# Editing a minibinder against a DUF4469 domain-containing protein

The target is a DUF4469 domain-containing protein.

Target sequence: MAGWDGLRVDLRRLLEESPGALVVFPHPESERSERRFRIELAAWAAEIAAALDAKYGSLVDLQVGAMTFPARQLWVSEQACQLRGDPAESAGLYVESSSPLSVRTGRFAHNDVLVTNRAEHEQVLFSNRSLTSAVTDNSGTVVGLYVGPSNAVRVGFAIEPHQSRPVPVLIGTASVVPDLGYAVPPGQWQLVIALHTENSNMLSSPLPLTITP

Starting binder sequence: SKVEEMLESVKKIIEVFEEYLPKVEEGKKEKFANKLEEIKILYEKAKKSNDYQARAIIKEIVYIASNSVILYMDEDSKEYNLAAENISKIRKLL

Predicted starting complex, target first:
């Protein structure tokens, strides 16, 4: 049986590495048996839940998919509602899906989109591995984001004049709307992709997105 | 109201963290104090907010208390148990 101190170390690490994936609640003496923590995990963090259960199952109460909506997600929602940028087409950048965009509810996915540079000069898109995006409803209101670990490495996607390039996009379904619960539910949604060059912040036109069960 | 009950439990958590602060090891005392100050600021904001906004702020307070503060306290201390009691009360009201 893994020790109590090992559990606290792993929980601290997970909270730093996977913000928004879990919330930890200590059990008080009045509620305690052998279990020291109640841990609520986002539906997209089921693999983390399985790992914790395998190693510490006798010390924890795990709940997947019924996560209390954290205030951190609310702050991200305010930032997402304030997300701004010029239309990418104004800089000659056009984005289309090369295949249907899809992600399971409560999960994240990397999908490719095709970016065409219609300008007469090279353009370079920067991101931390994949372009970032937001899930929107038909009104353009942000309803979902990726919440999880990020890569600090800056990656450049260079696109020559009049050329097209497939570029990966990170799609997340963590809900930022309290009435939708913890994950954007299955259905037909839209995706808006953020495009960052050295000096510009831009947004794609909305693309169709299917969120599956 | 449920929001008033939750805020009373937040106040007790703050008092308990203030009592515990002198016991924190020297190298970690500043981080603990900074997190406690964050909680205090949010508490005052929640008191001035409508019920919907207050509940959202209280969720963030509980997140900080449970995930950034209490995991660094001695689990055998009275302060740990009192904080855990009040966190549990809030969780059940949310």

All structures and binding changes described here are computed, not measured.

## N34→E + S66→A + N67→Y

In the starting binder, S66 and N67 hydrogen-bond to the backbone of target V24, and N67 also touches target L15. Binder N34 has no lasting contact. This mutant is predicted to gain affinity and becomes the current lead.

The binder shifts, setting A66 against target F25 and Y67 against target L15, while E34 stays free. Binder Y63 gains a hydrogen bond to target E40 and contact with target M67. These gains may outweigh the lost backbone bonds, but no single edit can be credited.

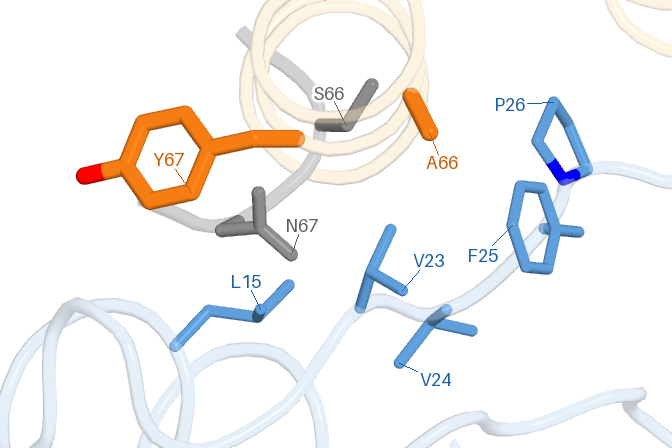
N67→Y and S66→A near target L15, V24 and F25, with old side chains gray, new ones orange and target residues blue. In every panel, a dashed line is a polar contact in that particular model; only those that persist from model to model count as bonds in the text.

## E75→Q + Y80→S

Binder E75 forms a salt bridge with target R8, and Y80 rests on target P26. Set against the current lead, the mutant is a far weaker predicted binder and is dropped.

In a shifted pose, Q75 meets target F37 and S80 has no stable partner. Losing both a charge pair and a ring stacked on proline probably accounts for the cost.

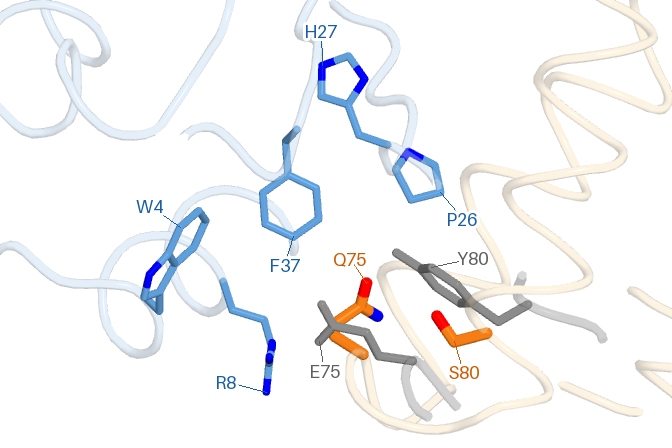
E75→Q and Y80→S near target R8, P26 and F37.

## Y63→L

Binder Y63 lies against target V23, F25 and M67 and hydrogen-bonds to target E40. The expected effect of leucine is weaker binding, so tyrosine stays.

The binder moves, and L63 retains only target V23. Leucine is hydrophobic, but apparently lacks the breadth and polar tip that this site rewards.

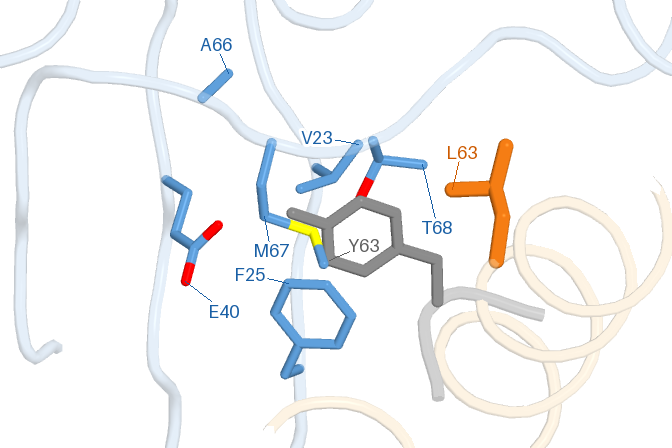
Y63→L near target V23, F25, E40 and M67.

## Y63→A + S88→T + R91→V

Besides Y63, this mutant replaces binder S88, which hydrogen-bonds to target E31, and R91, which touches target F25 and R38. The modelled interaction is strongly disfavoured, and the current lead stands.

The pose changes: A63 meets target F69, T88 only grazes the target, and V91 keeps target F25. Removing the like charge beside target R38 seemingly cannot repay the lost packing and hydrogen bonds.

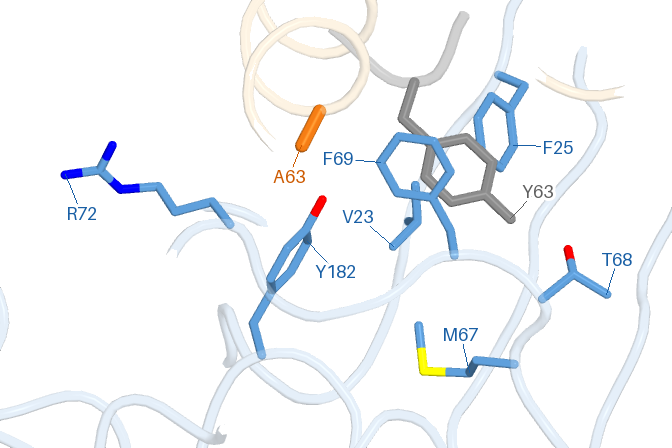
Y63→A near target V23, F25, M67 and F69.

## Y63→F

This edit removes only the hydroxyl of binder Y63, the group that bonds to target E40. Predicted affinity declines, and tyrosine is again retained.

In the altered pose, F63 holds only target V23. A ring alone appears insufficient, perhaps because the hydrogen bond also positions it against target F25 and M67.

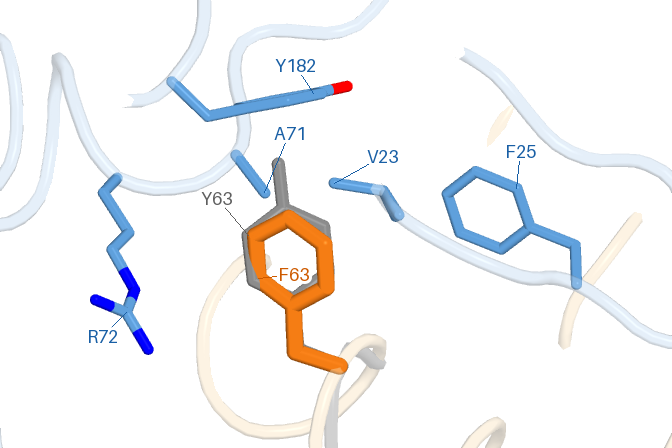
Y63→F near target V23, F25 and Y182, with the old binder laid onto the new pose.

## N81→K

Binder N81 touches target E29 and hydrogen-bonds to its backbone. The mutant is expected to gain affinity and becomes the current lead.

K81 forms a salt bridge with target E29, and this charge pairing is the likeliest reason. Binder E85 now bonds to that residue's backbone, while binder E75 gains a salt bridge to target R35.

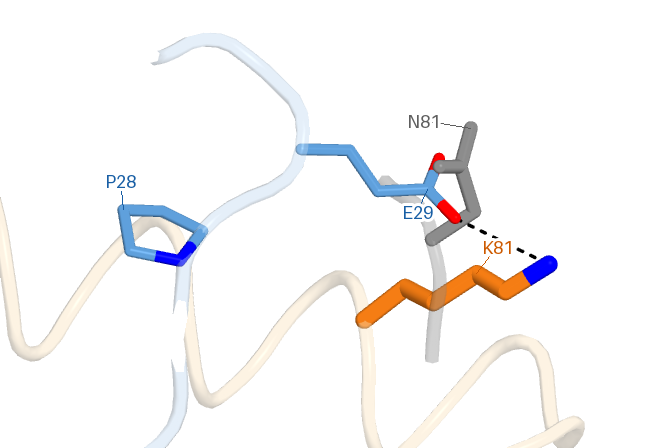
N81→K near target P28 and E29.

## L71→Y + M73→G + S88→W

Binder L71 sits against target R12, L15 and E16, the M73 backbone bonds to target R12, and S88 touches target P28. Compared with the current lead, the mutant is a much weaker binder in the model and is discarded.

No reliable pose emerges, so contacts cannot explain the result. Crowding by two large rings and a loop loosened by glycine are both possible.

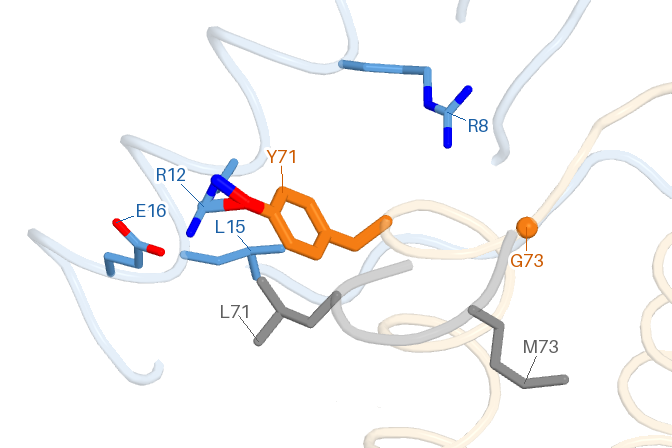
L71→Y and M73→G near target R8, R12, L15 and E16.

## E38→D + R55→P + L94→E

Binder E38 just brushes target R72, while R55 and L94 have no persistent contacts. The predicted effect is weaker binding, and the edits are left behind.

None of the new residues engages the target, yet contacts with target W4, F25 and F37 are lost elsewhere. The cause may be indirect, such as proline disturbing the binder's third helix.

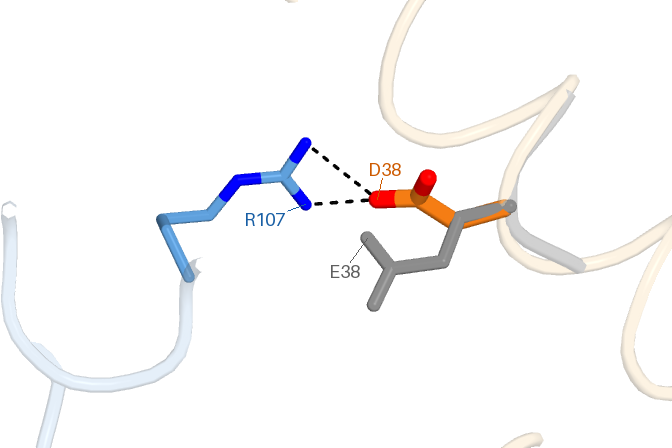
E38→D near target R107, with the old binder laid onto the new pose.

## K81→D + E85→N

Binder K81 pairs with target E29, while E85 touches target P28 and hydrogen-bonds to target E29 and S30. With these edits, the computed interaction is heavily disfavoured, so neither is kept.

D81 bonds to the backbone of target E29 but brings a negative charge beside it, and N85 retains only target P28. Repulsion and the lost bonds of E85 plausibly add together.

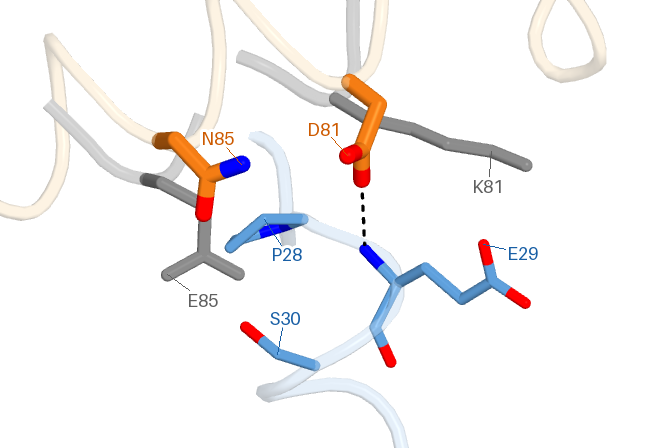
E85→N and K81→D near target P28, E29 and S30.

## F17→M + I70→F + S88→L

Binder I70 nestles among target L15, V24, P26 and F37, its backbone bonded to target R12. Binder S88 touches target P28, and F17 has no regular partner. Predicted affinity falls sharply, leaving the current lead in place.

F70 reaches target R8 and L11 but gives up target P26 and the backbone bond. L88 still touches target P28, and M17 remains unengaged. The larger ring may fit poorly, although its effect is not isolated.

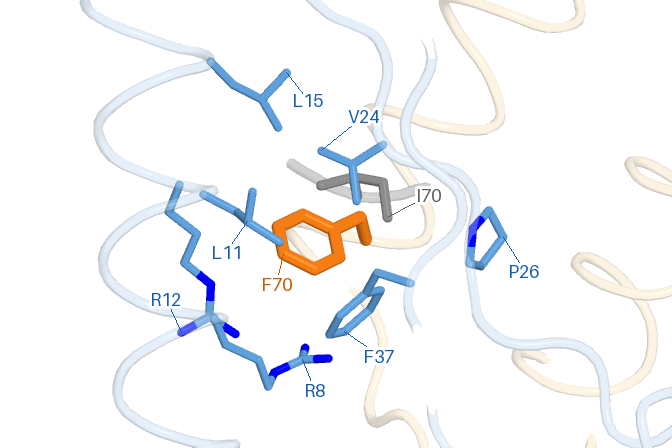
I70→F near target L11, L15, V24, P26 and F37.

## M73→W + K92→R

The backbone of binder M73 bonds to target R12, and K92 forms a salt bridge with target E31. The mutant is predicted to lose much affinity and is set aside.

The W73 backbone bonds to target R8 instead, R92 has no stable partner, and binder Y63 loses target F25 and E40. The shifted pose seems to undo several anchors at once.

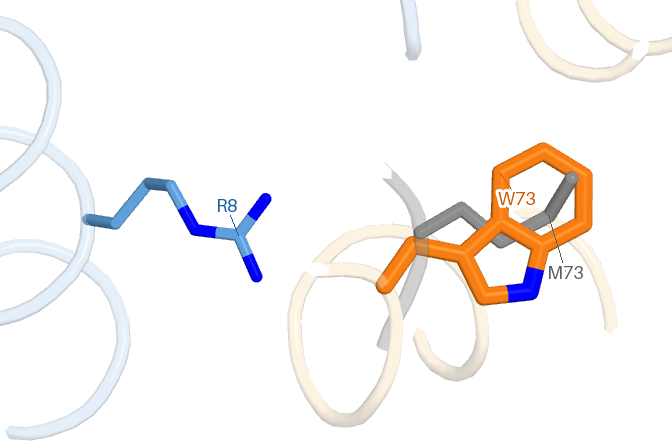
M73→W near target R8, with the old binder laid onto the new pose.

## Y63→P

Binder Y63 still spans target V23, F25, M67 and E40. Against the current lead, the proline mutant is a far weaker computed binder and is rejected.

P63 keeps only target V23, and binder I70 and L71 slip off target L15. Proline cannot donate a backbone hydrogen bond, so it probably distorts the helix as well as removing the tyrosine's contacts.

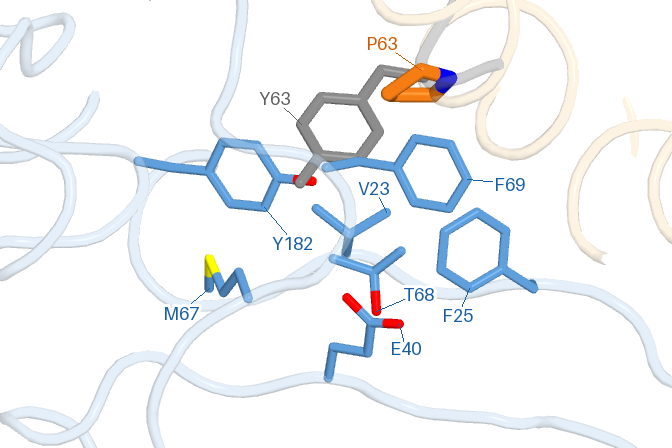
Y63→P near target V23, F25, E40 and M67.

## V62→G

Binder V62 leans on target F25. The expected effect of glycine is that binding stays about the same, and valine is retained.

G62 hardly reaches target F25. The contact appears dispensable, perhaps because other binder residues also cover that ring.

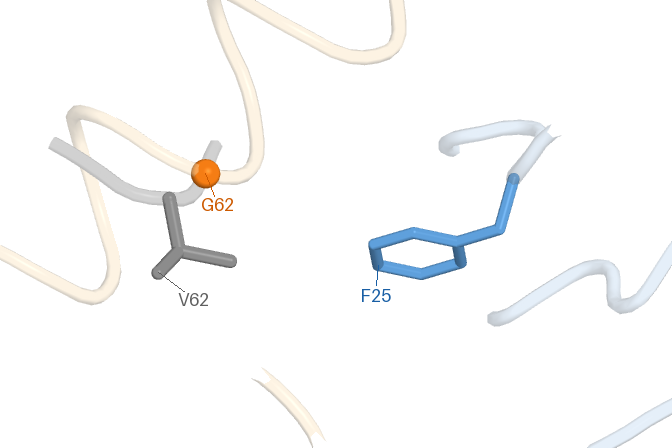
V62→G near target F25.

## Y67→N + L94→Q

Binder Y67 touches target L15, while L94 has no lasting contact. The modelled interaction is essentially unaffected, and the current lead is unchanged.

N67 contacts target L15 and V23 and bonds to the backbone of target L22 and V24, while Q94 stays free. These bonds may offset the loss of the ring and of some packing elsewhere.

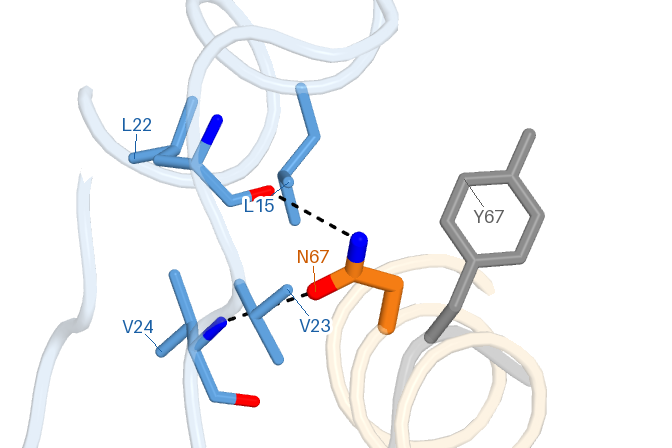
Y67→N near target L15, L22, V23 and V24.

## E60→L + Y80→I + E85→S

Binder E60 touches target A71, Y80 rests on target P26, and E85 bonds to target E29 and S30. Computed affinity drops steeply, and the mutant is discarded.

Its placement is too uncertain to assign contacts. Earlier mutants that replace Y80 or E85 also fare badly, which suggests, without proving, that those residues matter.

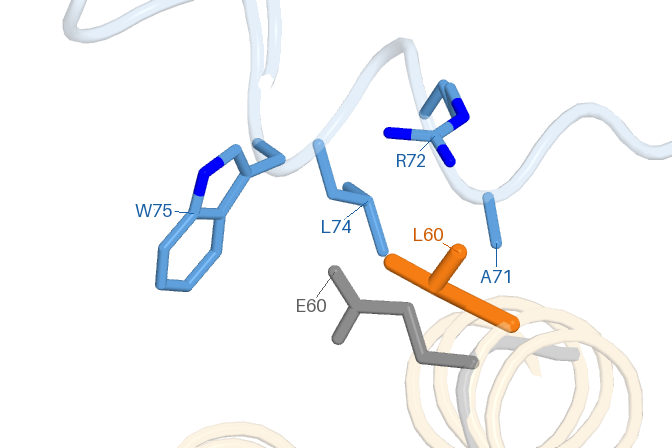
E60→L near target A71, R72, L74 and W75.

## S9→L + Y67→N

Binder S9, in the first helix, has no sustained target contact, and Y67 touches target L15. This mutant is predicted to gain affinity and becomes the current lead.

N67 again bonds to the backbone of target L22 and V24, as suits an amide beside a strand. L9 does not engage the target. Since Y67→N with L94→Q is about neutral, these bonds alone do not explain the gain, and an indirect contribution from L9 is possible.

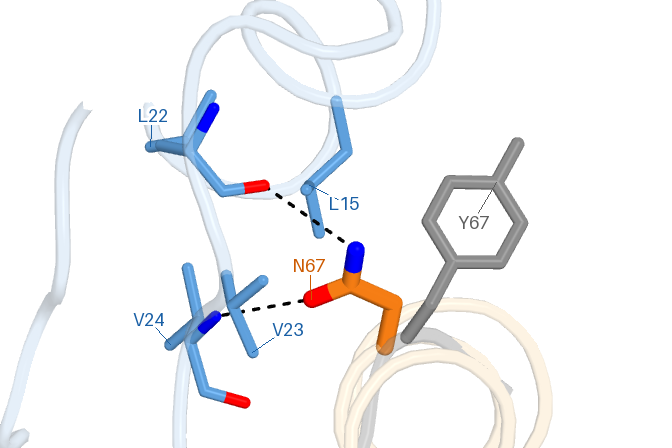
Y67→N near target L15, L22, V23 and V24, with the old binder laid onto the new pose.

## E38→Q + L71→Q

Binder L71 lies along target R12, L15 and E16, whereas E38 has no regular partner. Set against the current lead, the mutant is a much weaker predicted binder and is dropped.

Q38 stays unengaged. Q71 makes hydrogen bonds to target R8, R12 and V24, but the pose shifts and binder K59 loses its bond to target T68. The new polar contacts seem a poor exchange for leucine's fit against the target helix.

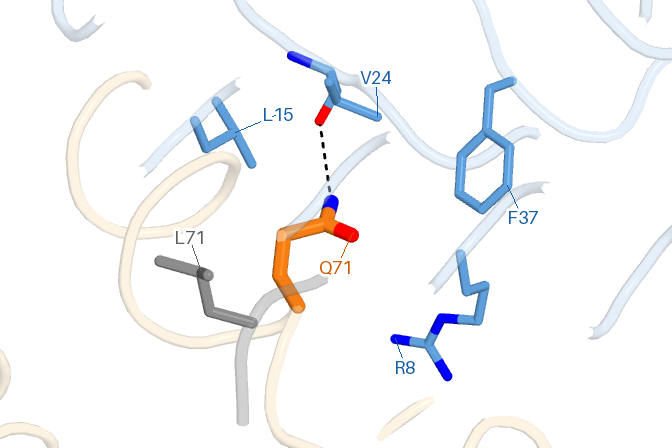
L71→Q near target R8, L15, V24 and F37, with the old binder laid onto the new pose.

## I57→W + E60→W + E75→W

In the current lead, I57 and E60 have no lasting contacts, while E75 hydrogen-bonds to target W4 and pairs with target R8 and R35. Modelled affinity declines, and the edits are not kept.

W57 and W60 spread over target A71, W75 and nearby residues, and binder W75 touches target R8 and F37. The added packing apparently fails to replace the glutamate's polar network.

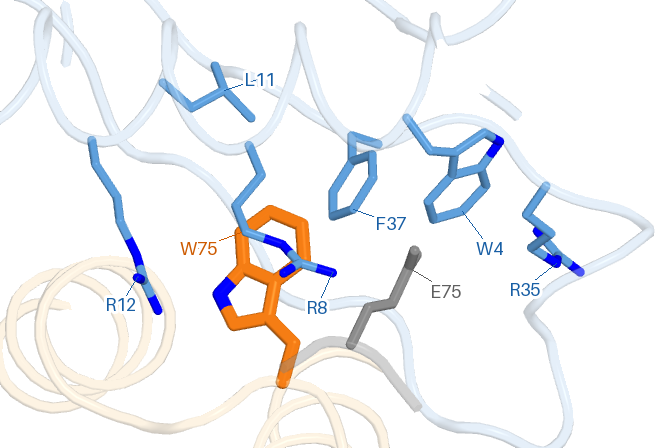
E75→W near target W4, R8, R35 and F37.

## The resulting design and what the target favours

The best design carries S9→L + N34→E + S66→A + N81→K, with position 67 back to asparagine. It is predicted to bind far better than the start, and its interface is modelled with confidence.

Final binder sequence: SKVEEMLELVKKIIEVFEEYLPKVEEGKKEKFAEKLEEIKILYEKAKKSNDYQARAIIKEIVYIAANSVILYMDEDSKEYKLAAENISKIRKLL

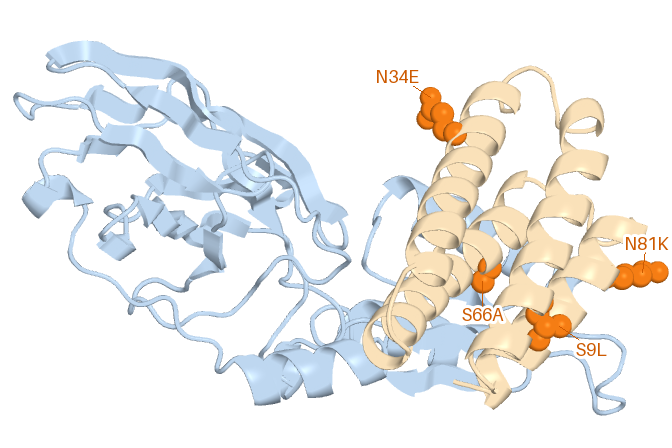
The final complex, with the target pale blue, the binder pale orange and side chains that differ from the start as orange spheres.

The predictions favour a third binder helix fitted closely to target L15 and the stretch from V23 to P26. The clearest preference is tyrosine at binder position 63, offering a ring for packing and a hydroxyl for target E40. Combined edits suggest a small alanine at 66 and branched aliphatic residues at 70 and 71. Position 67 accepts asparagine or tyrosine, and the side chain at 62 matters little.

Around this core, the predictions favour complementary charges, most directly lysine at binder position 81 for target E29. Less direct evidence supports glutamate at 75 for target R8 and R35, lysine at 92 for target E31, tyrosine at 80 over target P26, and glutamate at 85 for hydrogen bonds to the target loop at E29 and S30.

They disfavour proline in the third helix, along with combinations that put an acid beside target E29, make position 71 polar, or place bulky rings at positions 70, 71, 73 or 75. Extra contacts bring no predicted benefit in the mutants that sacrifice these established anchors.